# Nanobody design review: anti-sigma F factor

The target is the anti-sigma F factor from Fusobacteriaceae.

Target sequence: MRPNEVKITVSSSLENLSLIRAMVKTYLELHQVSQRDVFQLLSVVDELSTNVVEHGYEYRPGDIILEIQKSNDIIRLIVEDNGVGFDEEKLSKEEGGMGLFIARTIADDFKIEKKLNGTLFRVEKKVKEAE

Starting nanobody, numbered sequentially along its chain: ELQLVESGGGLVQAGGSLTVSCAASGFTLSEFILHWSRQAPGKERELVATISPEGKNYYADTVKGRFTISRDNAKNTLYLQMNSLKPEDTAMYYCARIDWGWKMTVYWGQGTQVTVSG

All structures here are computed rather than measured, so read every effect on binding as a prediction.

## CDR2 and the target's charged residues

Candidate 1 combines P53I, E54K and K56F, which would seem to leave predicted affinity lower than that of the starting baseline. In the baseline, binder Glu54 forms a salt bridge with target Arg36, and binder Lys56 pairs with target Asp108. The variant cannot be placed reliably. Reversing one charge and removing the other probably costs those pairings, though P53I may contribute.

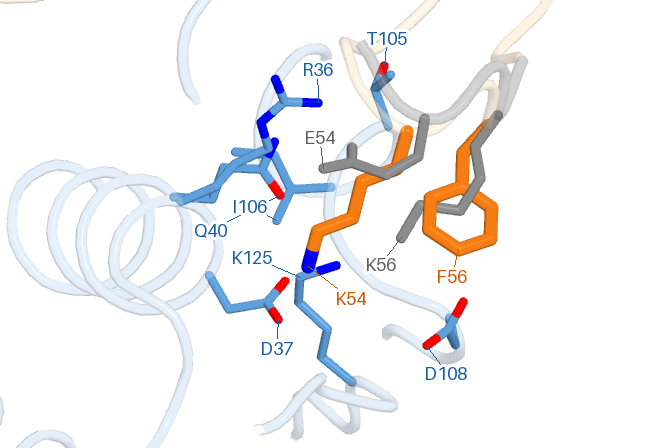
E54K and K56F laid onto the baseline pose near target Arg36 and Asp108, with old side chains gray, new ones orange and target residues blue. The close-ups each come from a single predicted structure, whose polar contacts are dashed; only those that persist from model to model count as bonds in the text.

Engineered into the baseline, candidate 2's T50V, S52G and K56R loosen predicted binding. Binder Thr50 rests against target Phe101 and hydrogen-bonds to Thr105, a bond valine cannot make. Arginine keeps the charge at position 56 but changes its reach. With no dependable pose, neither explanation can be confirmed.

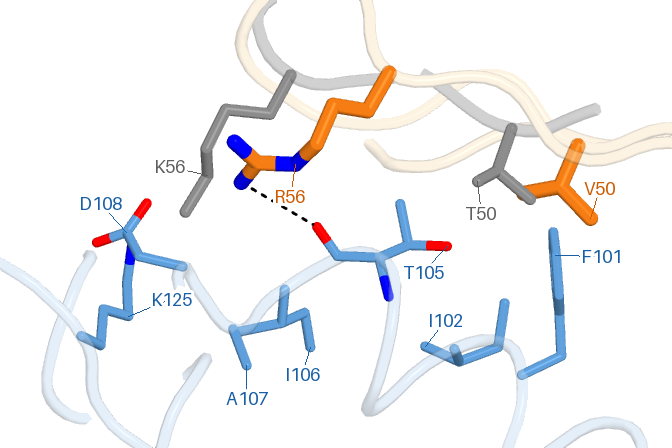
K56R and T50V beside target Phe101, Thr105 and Asp108.

With I51V, K56T and Y59F introduced in candidate 3, computed affinity falls. Binder Ile51 and Tyr59 only graze the target, whereas Lys56 engages both target Asp108 and the Ile106 backbone. The new pose is uncertain, but the short, uncharged threonine is the likeliest cause.

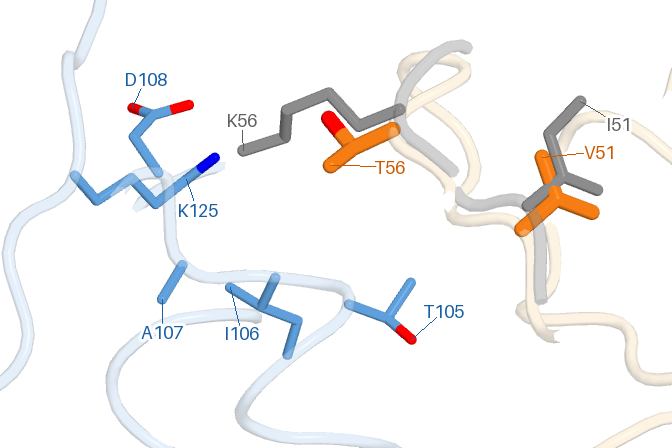
K56T and I51V near target Thr105, Ile106 and Asp108.

In simulations of the complex, candidate 4, carrying H35F, I51H and K56D, is predicted to bind less favorably than the baseline. Its placement is unresolved. Binder His35 and Ile51 have little contact to lose, so suspicion falls on Asp56, which would face target Asp108 with a like charge.

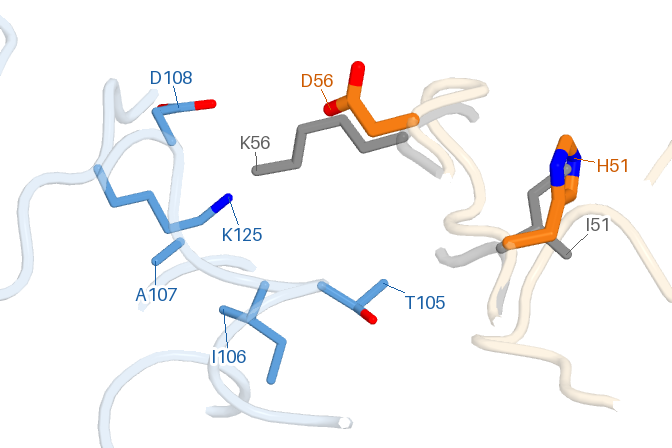
K56D and I51H with target Thr105, Asp108 and Lys125.

## CDR3 and CDR2 along the target helices

It would seem that K56H, W100R and M104R, in candidate 5, leave predicted affinity lower. In the baseline, binder Trp100 lies against target Ser43 and Ile106, and binder Met104 against target Met98. No clear pose emerges. Arginines plausibly suit these largely nonpolar contacts poorly, although the loss of binder Lys56 confounds that reading.

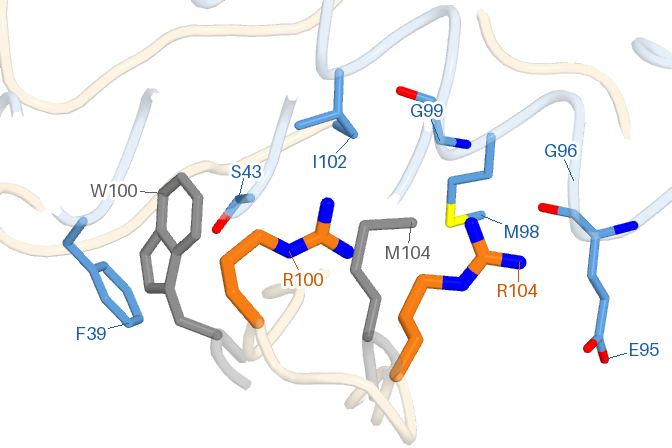
W100R and M104R laid onto the baseline pose near target Phe39, Ser43 and Met98.

Built into the baseline as candidate 6, P53Q and E54W weaken modelled binding. Binder Pro53 only brushes target Arg36 and Gln40, while binder Glu54 complements the arginine's charge. Losing that pairing or adding bulk could be responsible, but the variant's contacts cannot be read.

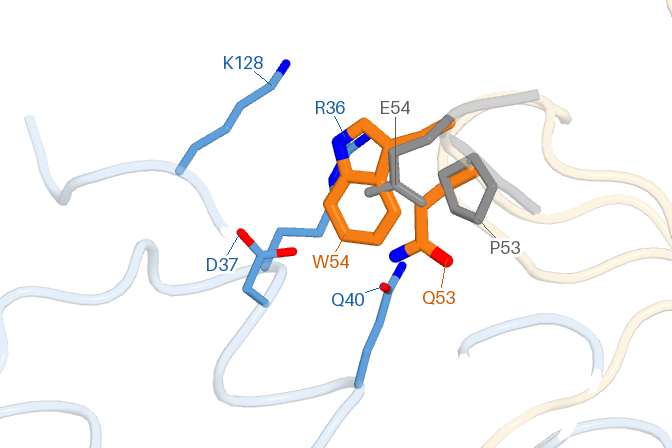
E54W and P53Q overlaid on the baseline pose beside target Arg36, Asp37 and Gln40.

With Y58W and W100V in candidate 7, predicted affinity drops. Binder Tyr58 lies across target Phe101, Arg104 and Thr105 and hydrogen-bonds to Arg104. Tryptophan may fit there less well, and valine may be too short at position 100. The model is too uncertain to separate these possibilities.

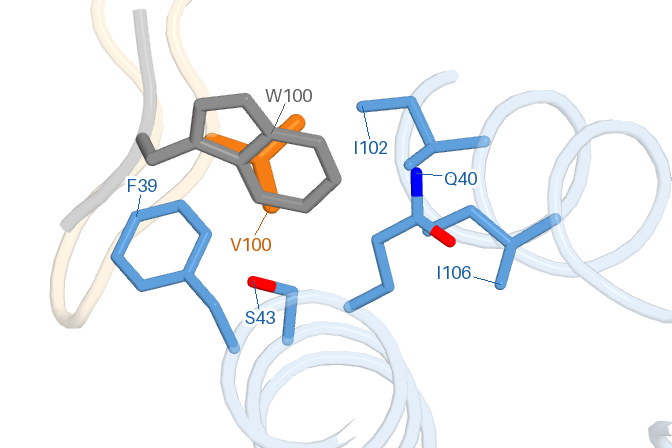
W100V near target Phe39, Ser43 and Ile106.

Candidate 8, the W100R, G101K and M104S variant, is expected to bind less favorably than the baseline and finds no reliable orientation in simulation. Binder Gly101 has no persistent contact to lose. The likelier cost is trading the hydrophobic Trp100 and Met104 for charged or polar side chains.

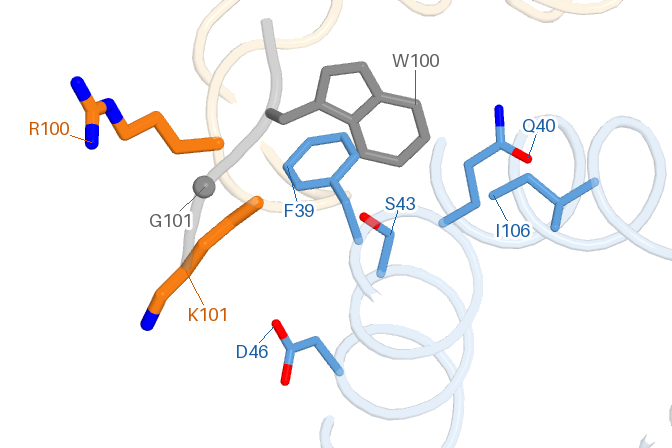
W100R and G101K near target Phe39, Ser43 and Asp46.

Candidate 9 pairs E54S with W100V, which appear to lower computed affinity. Serine cannot keep the salt bridge to target Arg36, and valine offers target Ser43 and Ile106 much less surface than tryptophan. Either could matter, and the pose is undetermined.

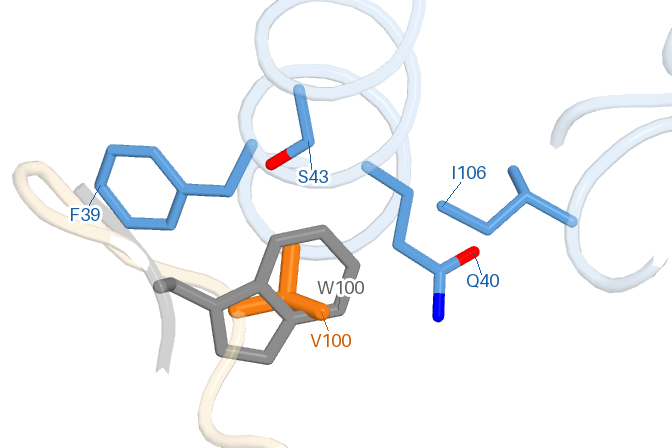
W100V with target Phe39, Gln40, Ser43 and Ile106.

Engineered into the baseline, candidate 10's E54H, W100V and G101M loosen predicted binding, again without a trustworthy pose. The same baseline contacts are at stake as in candidate 9. Every candidate containing binder Val100 fares worse, which casts doubt on valine without isolating it. The starting design remains the baseline.

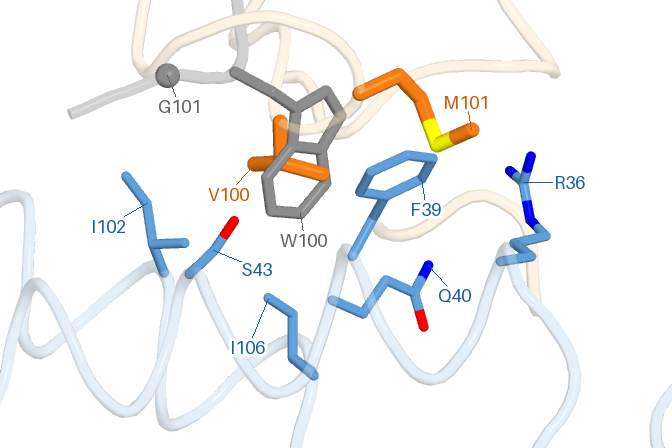
W100V and G101M near target Arg36, Phe39 and Gln40.

With N57T, I98M and W102E introduced in candidate 11, predicted affinity rises, and all three mutations enter the baseline. Binder Trp102 lies against target Arg21, whereas Glu102 hydrogen-bonds to that residue through its own backbone. An acid may suit this positive neighborhood, although no salt bridge appears.

Binder Met98 keeps isoleucine's contact with target Ile102, and binder Thr57 has no lasting contact. Elsewhere, binder Lys56 gains a hydrogen bond to the target Arg104 backbone, while binder Ile33 and Met104 lose their packing against target Ile102 and Met98, respectively. No single mutation can take the credit.

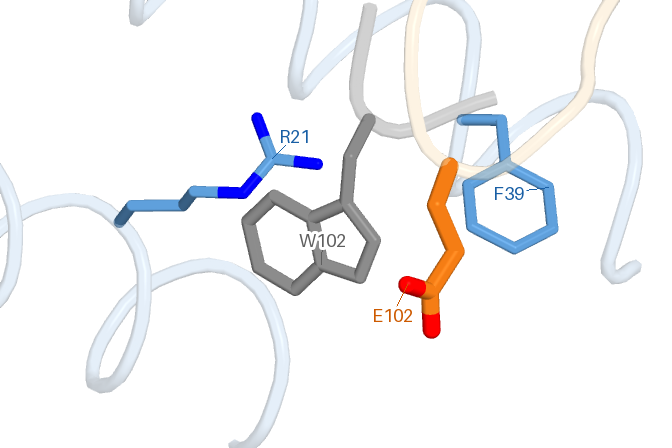
W102E beside target Arg21 and Phe39, with the earlier binder laid onto the candidate's pose.

In simulations, candidate 12, with Y58N, M98I and W100L, is predicted to bind more favorably than the baseline and replaces it. Binder Leu100 keeps the contacts that Trp100 makes by this stage with target Phe39 and Gln40, suggesting that a large ring is unnecessary. The restored Ile98 still meets target Ile102. Binder Asn58 gives up target Arg104 but stays against Phe101 and hydrogen-bonds to its backbone.

Binder Ile33 regains target Ile102, and binder Glu54 gains a salt bridge with target Lys125 while approaching the like-charged Asp37. The hydrogen bonds gained in candidate 11 disappear, as does binder Ala60's contact with target Phe101. These mixed changes leave the source of the gain unclear.

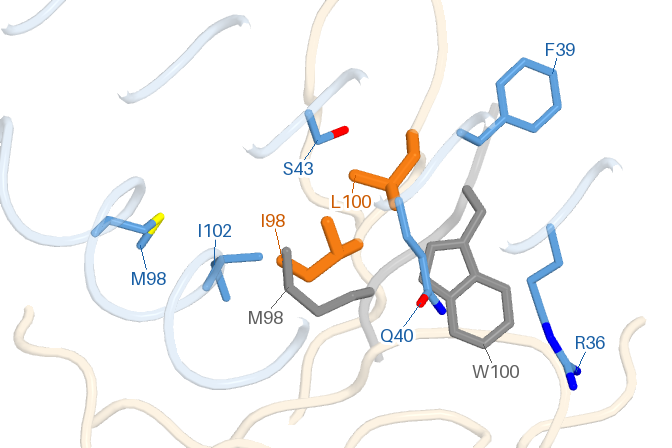
W100L and M98I with target Phe39, Gln40 and Ile102.

## CDR2 facing target Arg36 and Phe101

It would seem that P53V and G101H, in candidate 13, leave predicted affinity lower, so neither is kept. Binder Val53 contacts target Arg36 as proline does in this baseline, and binder His101 only skims target Arg21 and Phe39. Binder Lys56 recovers its bond to the target Arg104 backbone, while binder Ile33 loses target Ile102. These contacts do not clearly explain the decline.

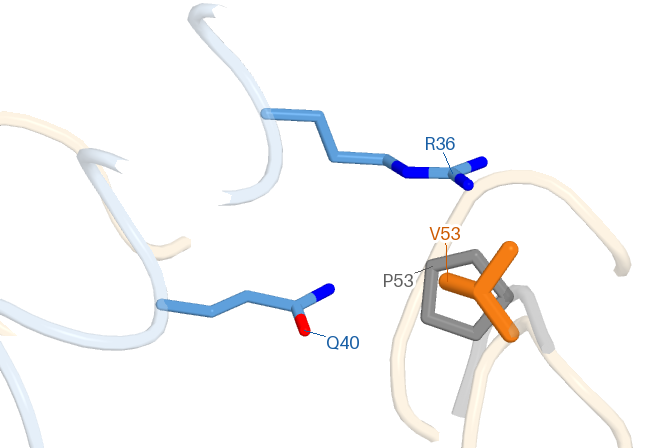
P53V beside target Arg36 and Gln40.

Added to the baseline as candidate 14, T50Y and E102Q loosen predicted binding sharply. Binder Glu102 has only glancing contact with target Arg21 and Asp46, but binder Thr50 sits directly against target Phe101 and Thr105. A tyrosine there probably crowds the helix, though no reliable pose is available to show it.

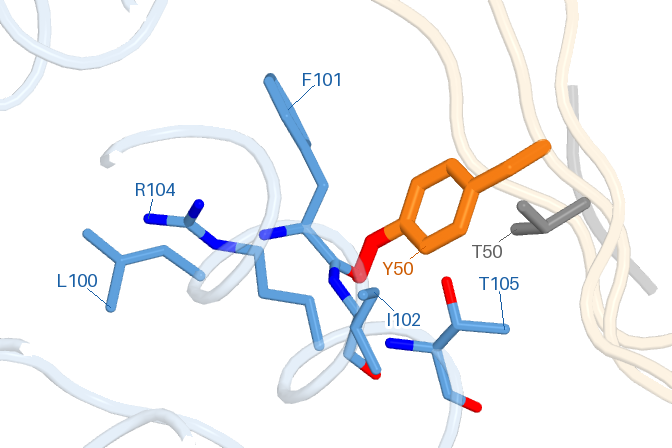
T50Y near target Phe101, Arg104 and Thr105.

With P53Y and N58Y introduced in candidate 15, computed affinity rises greatly, and both are carried forward. Binder Tyr53 lies against target Gln40 as well as Arg36. The restored Tyr58 exchanges asparagine's hydrogen bond to the target backbone for one to target Arg104 and spreads across Phe101, Arg104 and Thr105. Both rings plausibly help by covering more surface, though their shares are unknown.

Binder His35 gains contact with target Met98, and binder Leu47 with target Gly97. The improvement comes despite binder Ile33 leaving target Ile102, and despite the loss of hydrogen bonds from binder Thr50 to target Thr105 and from binder Lys56 to the target Ala107 backbone.

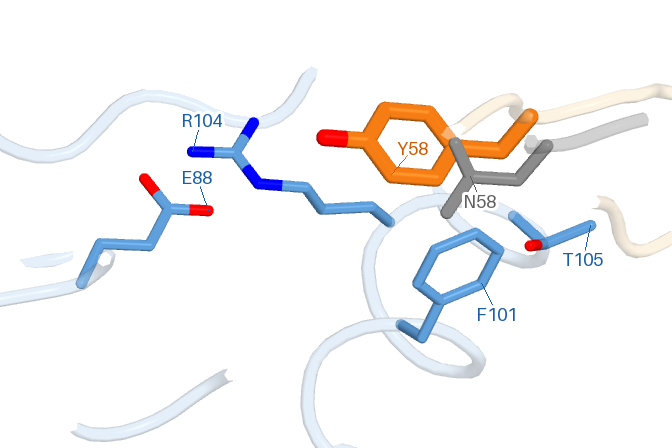
N58Y with target Phe101, Arg104 and Thr105.

In simulations of the complex, candidate 16, carrying T50W, S52Q and G101I, is predicted to bind far less favorably than the baseline and is set aside. Binder Ser52 and Gly101 are marginal contacts, while Thr50 still meets target Phe101 and Thr105. The variant has no dependable pose, but the parallel with candidate 14 suggests that position 50 lacks room for a ring.

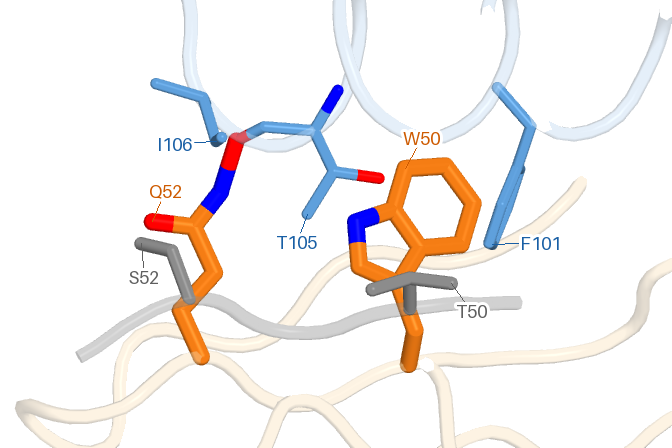
T50W and S52Q near target Phe101, Thr105 and Ile106.

## The whole interface

Candidate 15 is the best design overall, with predicted binding far better than the start. It differs from the starting nanobody by P53Y, N57T, W100L and W102E.

Final sequence: ELQLVESGGGLVQAGGSLTVSCAASGFTLSEFILHWSRQAPGKERELVATISYEGKTYYADTVKGRFTISRDNAKNTLYLQMNSLKPEDTAMYYCARIDLGEKMTVYWGQGTQVTVSG

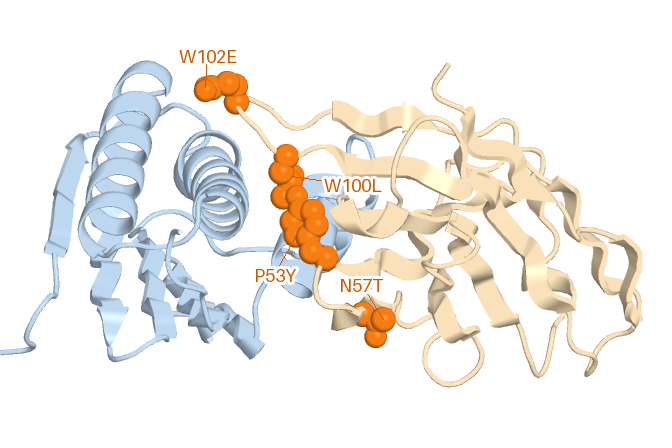
The final complex, with the target pale blue, the binder pale orange and side chains that differ from the start as orange spheres.

This interface is modelled with confidence, and the predictions favor largely hydrophobic coverage of the target helix from Met98 to Ile106. Binder His35, Leu47, Ile98, Met104 and Trp108 gather around target Met98, with Ile98 and Met104 also reaching target Ile102. Binder Leu47, Thr50 and Tyr58 cover target Phe101, and binder Ile33 meets target Ile106. Against the helix bearing target Arg36, Gln40 and Ser43, the favored combination is binder Tyr53 and Leu100. Tyrosine at 58 belongs to the best design, although asparagine appears workable.

The predictions also favor keeping binder Lys56, which engages target Asp108 and the Ile106 backbone, and binder Glu54, whose salt bridge is with target Lys125 in the final design. Every candidate replacing either fares worse, though always alongside other mutations. On the same combined evidence, they favor a small residue such as threonine at binder position 50 and disfavor aromatic rings there, valine or arginine at 100, and polar or charged replacements for Met104.